Q: What is the target, and where does the binder sit?

A: It is a bacterial DUF2750 domain-containing protein. The site combines an acidic loop, neighboring strands and a helical face bearing charged and hydrophobic side chains.

Q: Here is the target: MTQSASQAWAFYREVAAAKTLWTVEDDVGYPAPKTAEGRRAQPFWSSQSRAAKVVAEVPAYAAFSPVAIPWDRFCETWVPDLMQDGLLVGVNWSGPRATGFDMEPEELKRNVQALIEDPKLRAPSA

And the starting nanobody: QVQLVESGGGVVQPGRSLRLSCAASGFTVEYYNIGWYRQAPGKQRELVASILSASGRKNYADSVKGRFTISRDNSKNTMYLQMNSLKPEDTAVYYCAKLPHSRGLPDKIYWGQGTQVTVSS

Computed backbone of the complex, before any changes:
Amino acid sequence: MTQSASQAWAFYREVAAAKTLWTVEDDVGYPAPKTAEGRRAQPFWSSQSRAAKVVAEVPAYAAFSPVAIPWDRFCETWVPDLMQDGLLVGVNWSGPRATGFDMEPEELKRNVQALIEDPKLRAPSA
Amino acid sequence: QVQLVESGGGVVQPGRSLRLSCAASGFTVEYYNIGWYRQAPGKQRELVASILSASGRKNYADSVKGRFTISRDNSKNTMYLQMNSLKPEDTAVYYCAKLPHSRGLPDKIYWGQGTQVTVSS
């Protein structure tokens, strides 16, 4: 399993348990950098500490602050807005360039919601 | 369907106050970036104040800091701009707006029709 896929799985479990995800903001809004495939993605993290690490370590993110989004609000307002704007979502981006797994907003919603609805699916393998 | 309806503009003397209101429909003001812009004669439309959706952080243009306050009443789906210590330079058409989430996309600002504020002796 790649580093990106492992971080996506951690994202799903952590958000399903906490019912909260994180992004970063500055005075004008939320970042949506262009990905390697050419589409823009808005980054999200499954914990404050994951977002804070990127802010602390990645110069492009130094001016941003982590901010929490309740899962229900993400599903109700952010997912439709991101889809209308043609944006992907970045999941738990990490490393010196803050990159990782990107997916359609509705796919992220489905993956997390499945774990919310069936908590037995969240258990890690031994 | 997004609709934004401003009210509360008028003619006032310098030093006085006005409160602008913006009734919104078609979206929930609590959940989106919202703001007030103004456009003076012969000038470009400029951001005056905004509220960011996730944090509720309020931001103001330097020219209005300390004098203007943006707020919202979520039960009425309405946003406000309290304008104190008005100056002739504040004369403009004021617009409320629903702002896009992404800072990098110049795309989906929804505007009201505007309300005139005139500050003169």

What kind of evidence is there?

A: All structures and outcomes are computed, with no experimental support. Numbering runs sequentially along each chain, and residues are the binder's unless marked as the target's.

Q: The first step combines Tyr31→Leu and Tyr32→Gly in CDR1 with Ser55→Glu in CDR2. The tyrosines lie against target Arg73, Thr77 and Asp81, and Ser55 hydrogen-bonds to target Glu25. What happens?

A: Binding is predicted to weaken greatly, with no reliable pose, so the start remains the current lead. Losing aromatic packing and placing an acid beside target Glu25 may both contribute.

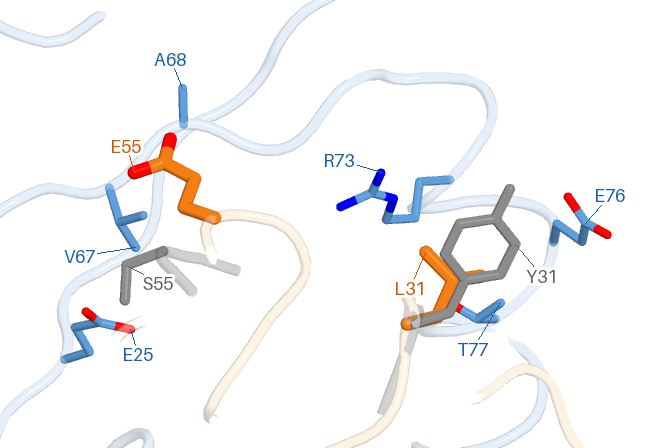
Tyr31→Leu and Ser55→Glu overlaid on the earlier pose near target Glu25, Arg73 and Thr77, with old side chains gray, new ones orange and target residues blue. These views use one predicted model apiece and draw its polar contacts as dashes; some don't hold up in repeat predictions, and the text doesn't count them.

Q: What about Leu52→Ile in CDR2, where leucine grazes target residues Glu25 through Tyr30?

A: The calculation disfavors it, and it is dropped. No dependable pose emerges, and such light contacts do not explain why.

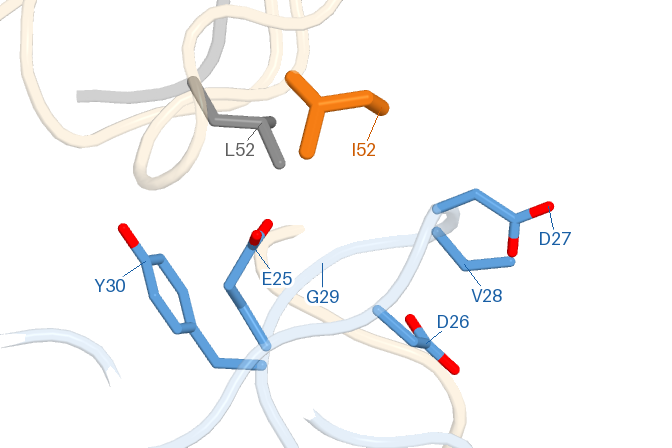
Leu52→Ile beside target Glu25 through Tyr30.

Q: Next come Ser53→Phe in CDR2 and Arg103→Thr and Lys108→Glu in CDR3. Arg103 salt-bridges target Asp26 and lies along that loop. Ser53 brushes target Tyr30 and Trp78, and Lys108 target Gln84 and Asp85.

A: This set is predicted to impair binding and is not kept. The pose is uncertain, but removing positive charge near an acidic surface is a plausible cost.

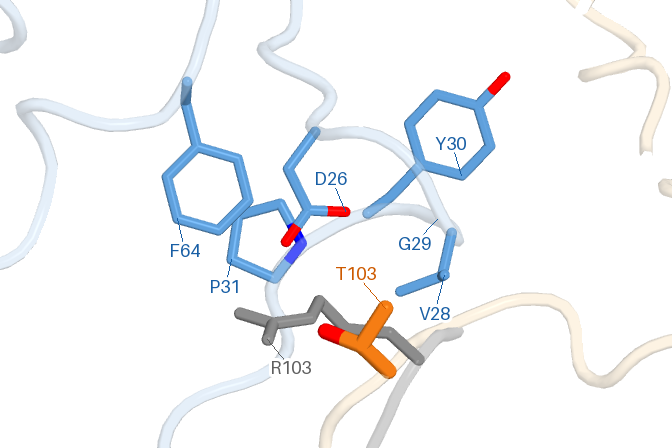
Arg103→Thr near target Asp26, Val28, Tyr30 and Phe64.

Q: And Tyr31→Ile with His101→Phe and Gly104→Asp in CDR3? Tyr31 touches target Arg73 and Thr77, His101 meets target Tyr30, Trp78 and Asp81, and Gly104 skims target Arg40.

A: Together they are predicted to strengthen binding, giving a new current lead. The pose shifts. Ile31 rests on target Thr77 and Trp78, Phe101 reaches target Leu82 and Leu87, and Asp104 hydrogen-bonds to the backbone of target Ala32. Thr28 also gains hydrogen bonds to target Asp81. Better hydrophobic fit may help, though no single swap can be credited.

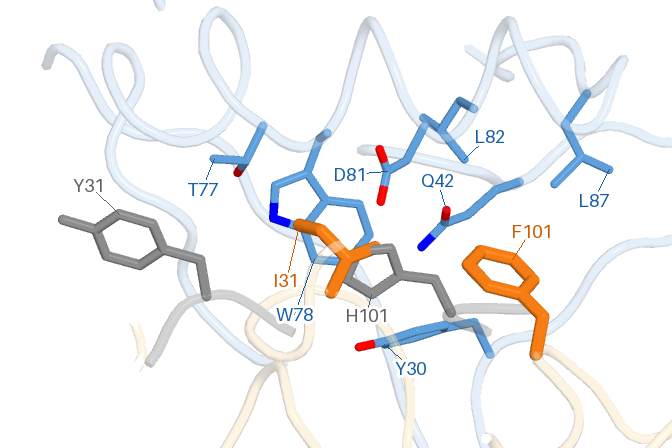
His101→Phe and Tyr31→Ile among target Tyr30, Trp78, Leu82 and Leu87.

Q: How do Ser53→Tyr, Ala54→His and Arg103→Tyr fare? Ser53 is near target Tyr30, Ala54 nestles against target Tyr30, Val67 and Trp78, and Arg103 pairs with target Asp26.

A: They are predicted to be strongly deleterious and are discarded. No convincing pose remains; the rings may crowd CDR2, and tyrosine cannot replace the salt bridge.

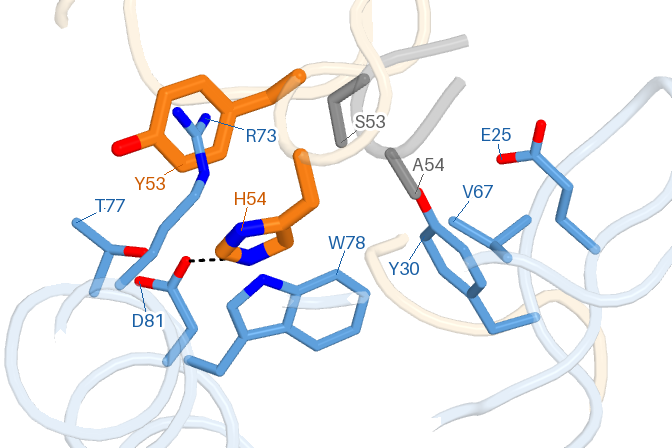
Ala54→His and Ser53→Tyr near target Tyr30, Val67 and Trp78.

Q: What of Leu105→Ile in CDR3, where leucine leans on target Ala32 and Arg40?

A: The calculation favors it, so it joins the current lead. Isoleucine touches the same residues, while the Ser53 backbone gains a hydrogen bond to target Glu25. The local contacts offer no clear explanation.

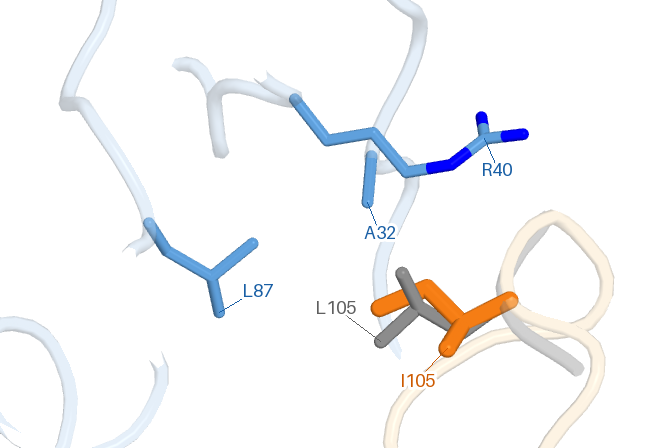
Leu105→Ile beside target Ala32, Arg40 and Leu87.

Q: Now take Ile34→Val, Leu52→Ile and Ala54→Leu. Ile34 in CDR1 has no lasting contact, Leu52 touches target Glu25 and Asp27, and Ala54 faces target Tyr30, Val67 and Trp78.

A: Binding is predicted to improve, and all three carry forward. Val34 still makes no steady contact, Ile52 moves onto target Val28, and Leu54 covers target Val67 and Trp78, perhaps filling that hydrophobic patch better. Leu52→Ile alone is disfavored in the starting design, so it may depend on context or simply be outweighed here.

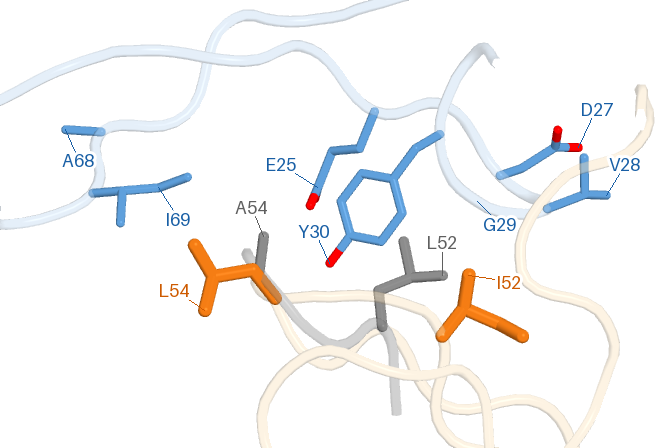
Ala54→Leu and Leu52→Ile near target Glu25, Val28, Tyr30 and Ile69.

Q: Arg103 now salt-bridges target Asp26 and Asp27. What does Arg103→Asn do?

A: It is predicted to diminish binding, so arginine stays. Asparagine retains contact with target Val28 but loses the salt bridges, suggesting that the charge matters.

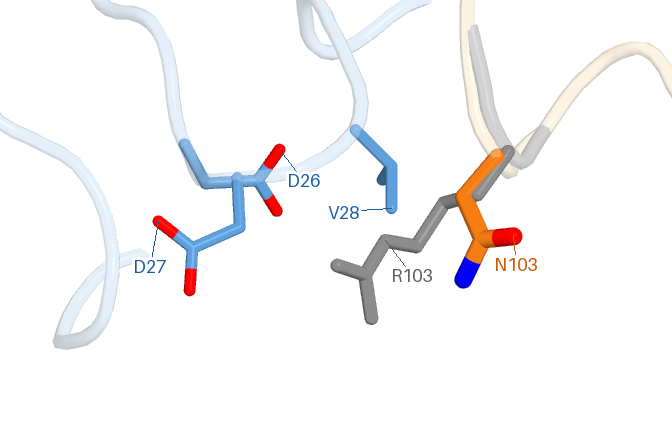
Arg103→Asn beside target Asp26, Asp27 and Val28.

Q: Consider Glu30→Gln, Ile31→Lys and Asp104→Ile. Glu30 in CDR1 pairs with target Arg73, Ile31 sits against target Trp78 and Asp81, and Asp104 bonds to target Ala32 and Arg40.

A: The calculation heavily disfavors the combination, and the current lead stands. Without a trustworthy pose, lost charge pairing, packing and hydrogen bonding are all possible causes.

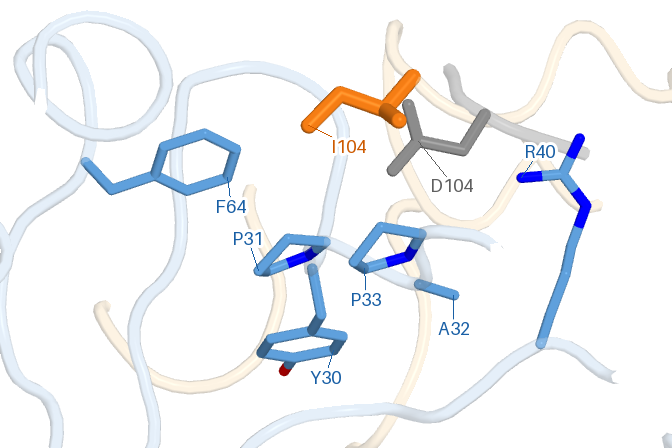
Asp104→Ile near target Ala32, Pro33 and Arg40.

Q: And Glu30→Tyr alone, at that salt bridge to target Arg73?

A: Predicted binding weakens sharply, so glutamate remains. The tyrosine finds no stable partner, which points to the lost salt bridge.

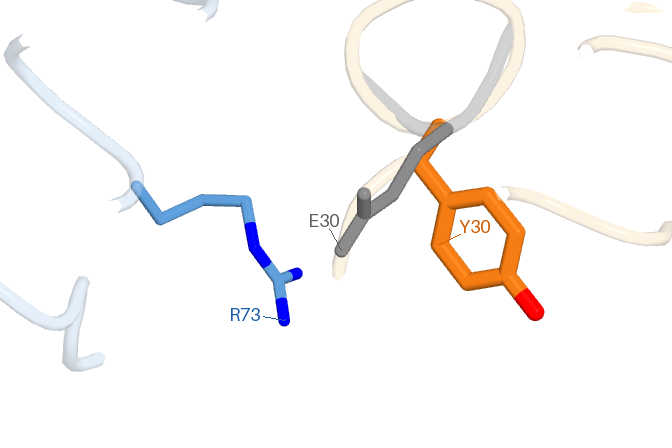
Glu30→Tyr beside target Arg73.

Q: What follows from Leu54→Asn, where leucine covers target Val67 and Trp78?

A: It is predicted to be highly deleterious and is rejected. Asparagine still reaches target Glu25 and Val67, but loses target Trp78 and the backbone hydrogen bond to target Tyr30. A polar amide probably suits this greasy patch poorly.

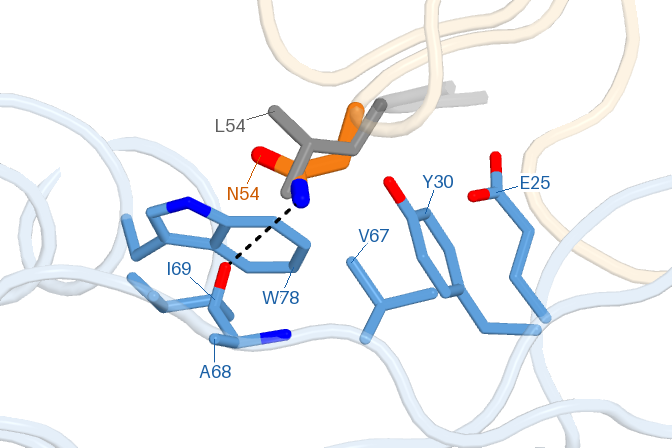
Leu54→Asn among target Glu25, Tyr30, Val67 and Trp78.

Q: How about Ile31→Thr, against target Trp78 and Asp81?

A: This is predicted to impair binding severely, so isoleucine is retained. Threonine keeps those contacts and even adds a hydrogen bond to target Asp81, but CDR2 contacts rearrange and Lys98 loses its salt bridge to target Asp85. The added bond may not repay the reduced hydrophobic surface.

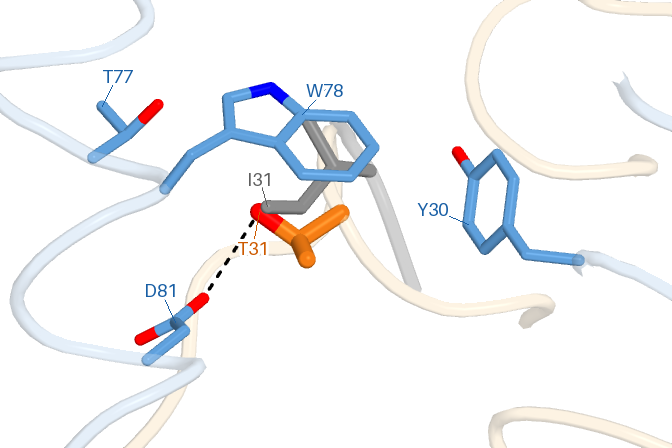
Ile31→Thr near target Tyr30, Trp78 and Asp81.

Q: What about Phe101→Ser, Arg103→Ser and Asp104→Gly? Phe101 contacts target Tyr30, Gln42, Leu82 and Leu87, Arg103 pairs with target Asp26 and Asp27, and Asp104 holds target Ala32 and Arg40.

A: They are strongly disfavored by the calculation and set aside. No pose is well defined, probably because the small replacements strip CDR3 of both packing and polar contacts.

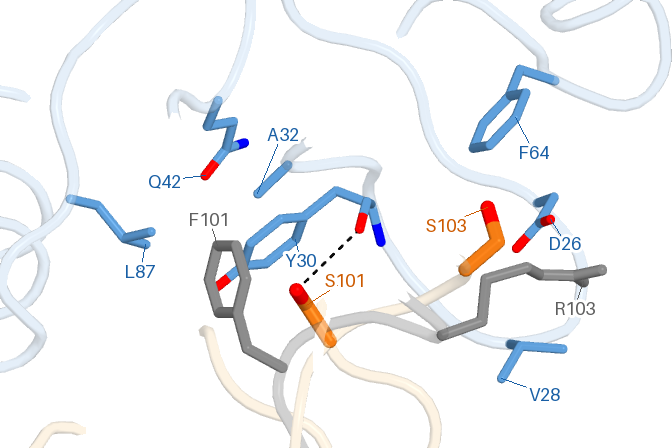
Phe101→Ser and Arg103→Ser near target Asp26, Tyr30, Gln42 and Leu87.

Q: Ser102 in CDR3 hydrogen-bonds to the backbone of target Tyr30. What does Ser102→Glu do?

A: It is predicted to diminish binding greatly, so serine stays. Glutamate lies against target Pro31 and Ala32 without that bond. Phe101 also loses its backbone pairing with target Tyr30, and Arg103 its bridge to target Asp27. The longer, acidic side chain seems to unseat the loop.

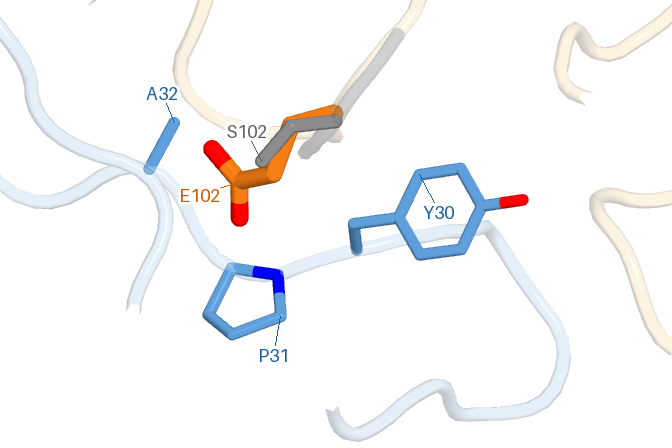
Ser102→Glu beside target Tyr30, Pro31 and Ala32.

Q: And Tyr32→Lys, where tyrosine hydrogen-bonds to target Asp85 and the backbone of target Asp81?

A: This swap is predicted to boost binding and enters the current lead. Lysine salt-bridges both aspartates. That charge match likely outweighs the losses, which include the Lys98 bridge to target Asp85 and Phe101's packing against target Tyr30.

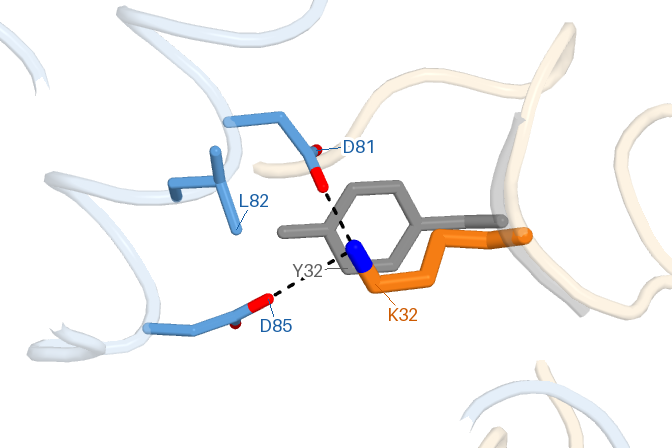
Tyr32→Lys beside target Asp81, Leu82 and Asp85.

Q: Which design comes out best overall?

A: It carries Tyr31→Ile, Tyr32→Lys, Ile34→Val, Leu52→Ile, Ala54→Leu, His101→Phe, Gly104→Asp and Leu105→Ile. Its interface is confidently modelled, and binding is predicted to improve greatly over the start.

Its sequence is: QVQLVESGGGVVQPGRSLRLSCAASGFTVEIKNVGWYRQAPGKQRELVASIISLSGRKNYADSVKGRFTISRDNSKNTMYLQMNSLKPEDTAVYYCAKLPFSRDIPDKIYWGQGTQVTVSS

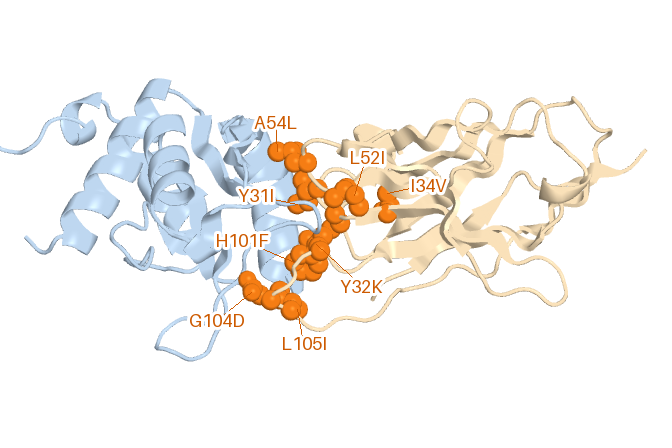
The final complex, with the target pale blue, the binder pale orange and side chains that differ from the start as orange spheres.

Q: What does this target want from a binder?

A: The predictions favor matched charges: Glu30 against target Arg73, Lys32 against target Asp81 and Asp85, and Arg103 against target Asp26 and Asp27. They also favor aliphatic side chains at 31 and 54 around target Trp78, a small hydrogen-bonding serine at 102 along the target backbone, and isoleucine at 105. Phe101 and Asp104 appear useful, though the evidence comes only from combined swaps.

The calculations argue against polar replacements at 31 and 54, uncharged residues at 30 and 103, and a long acidic side chain at 102.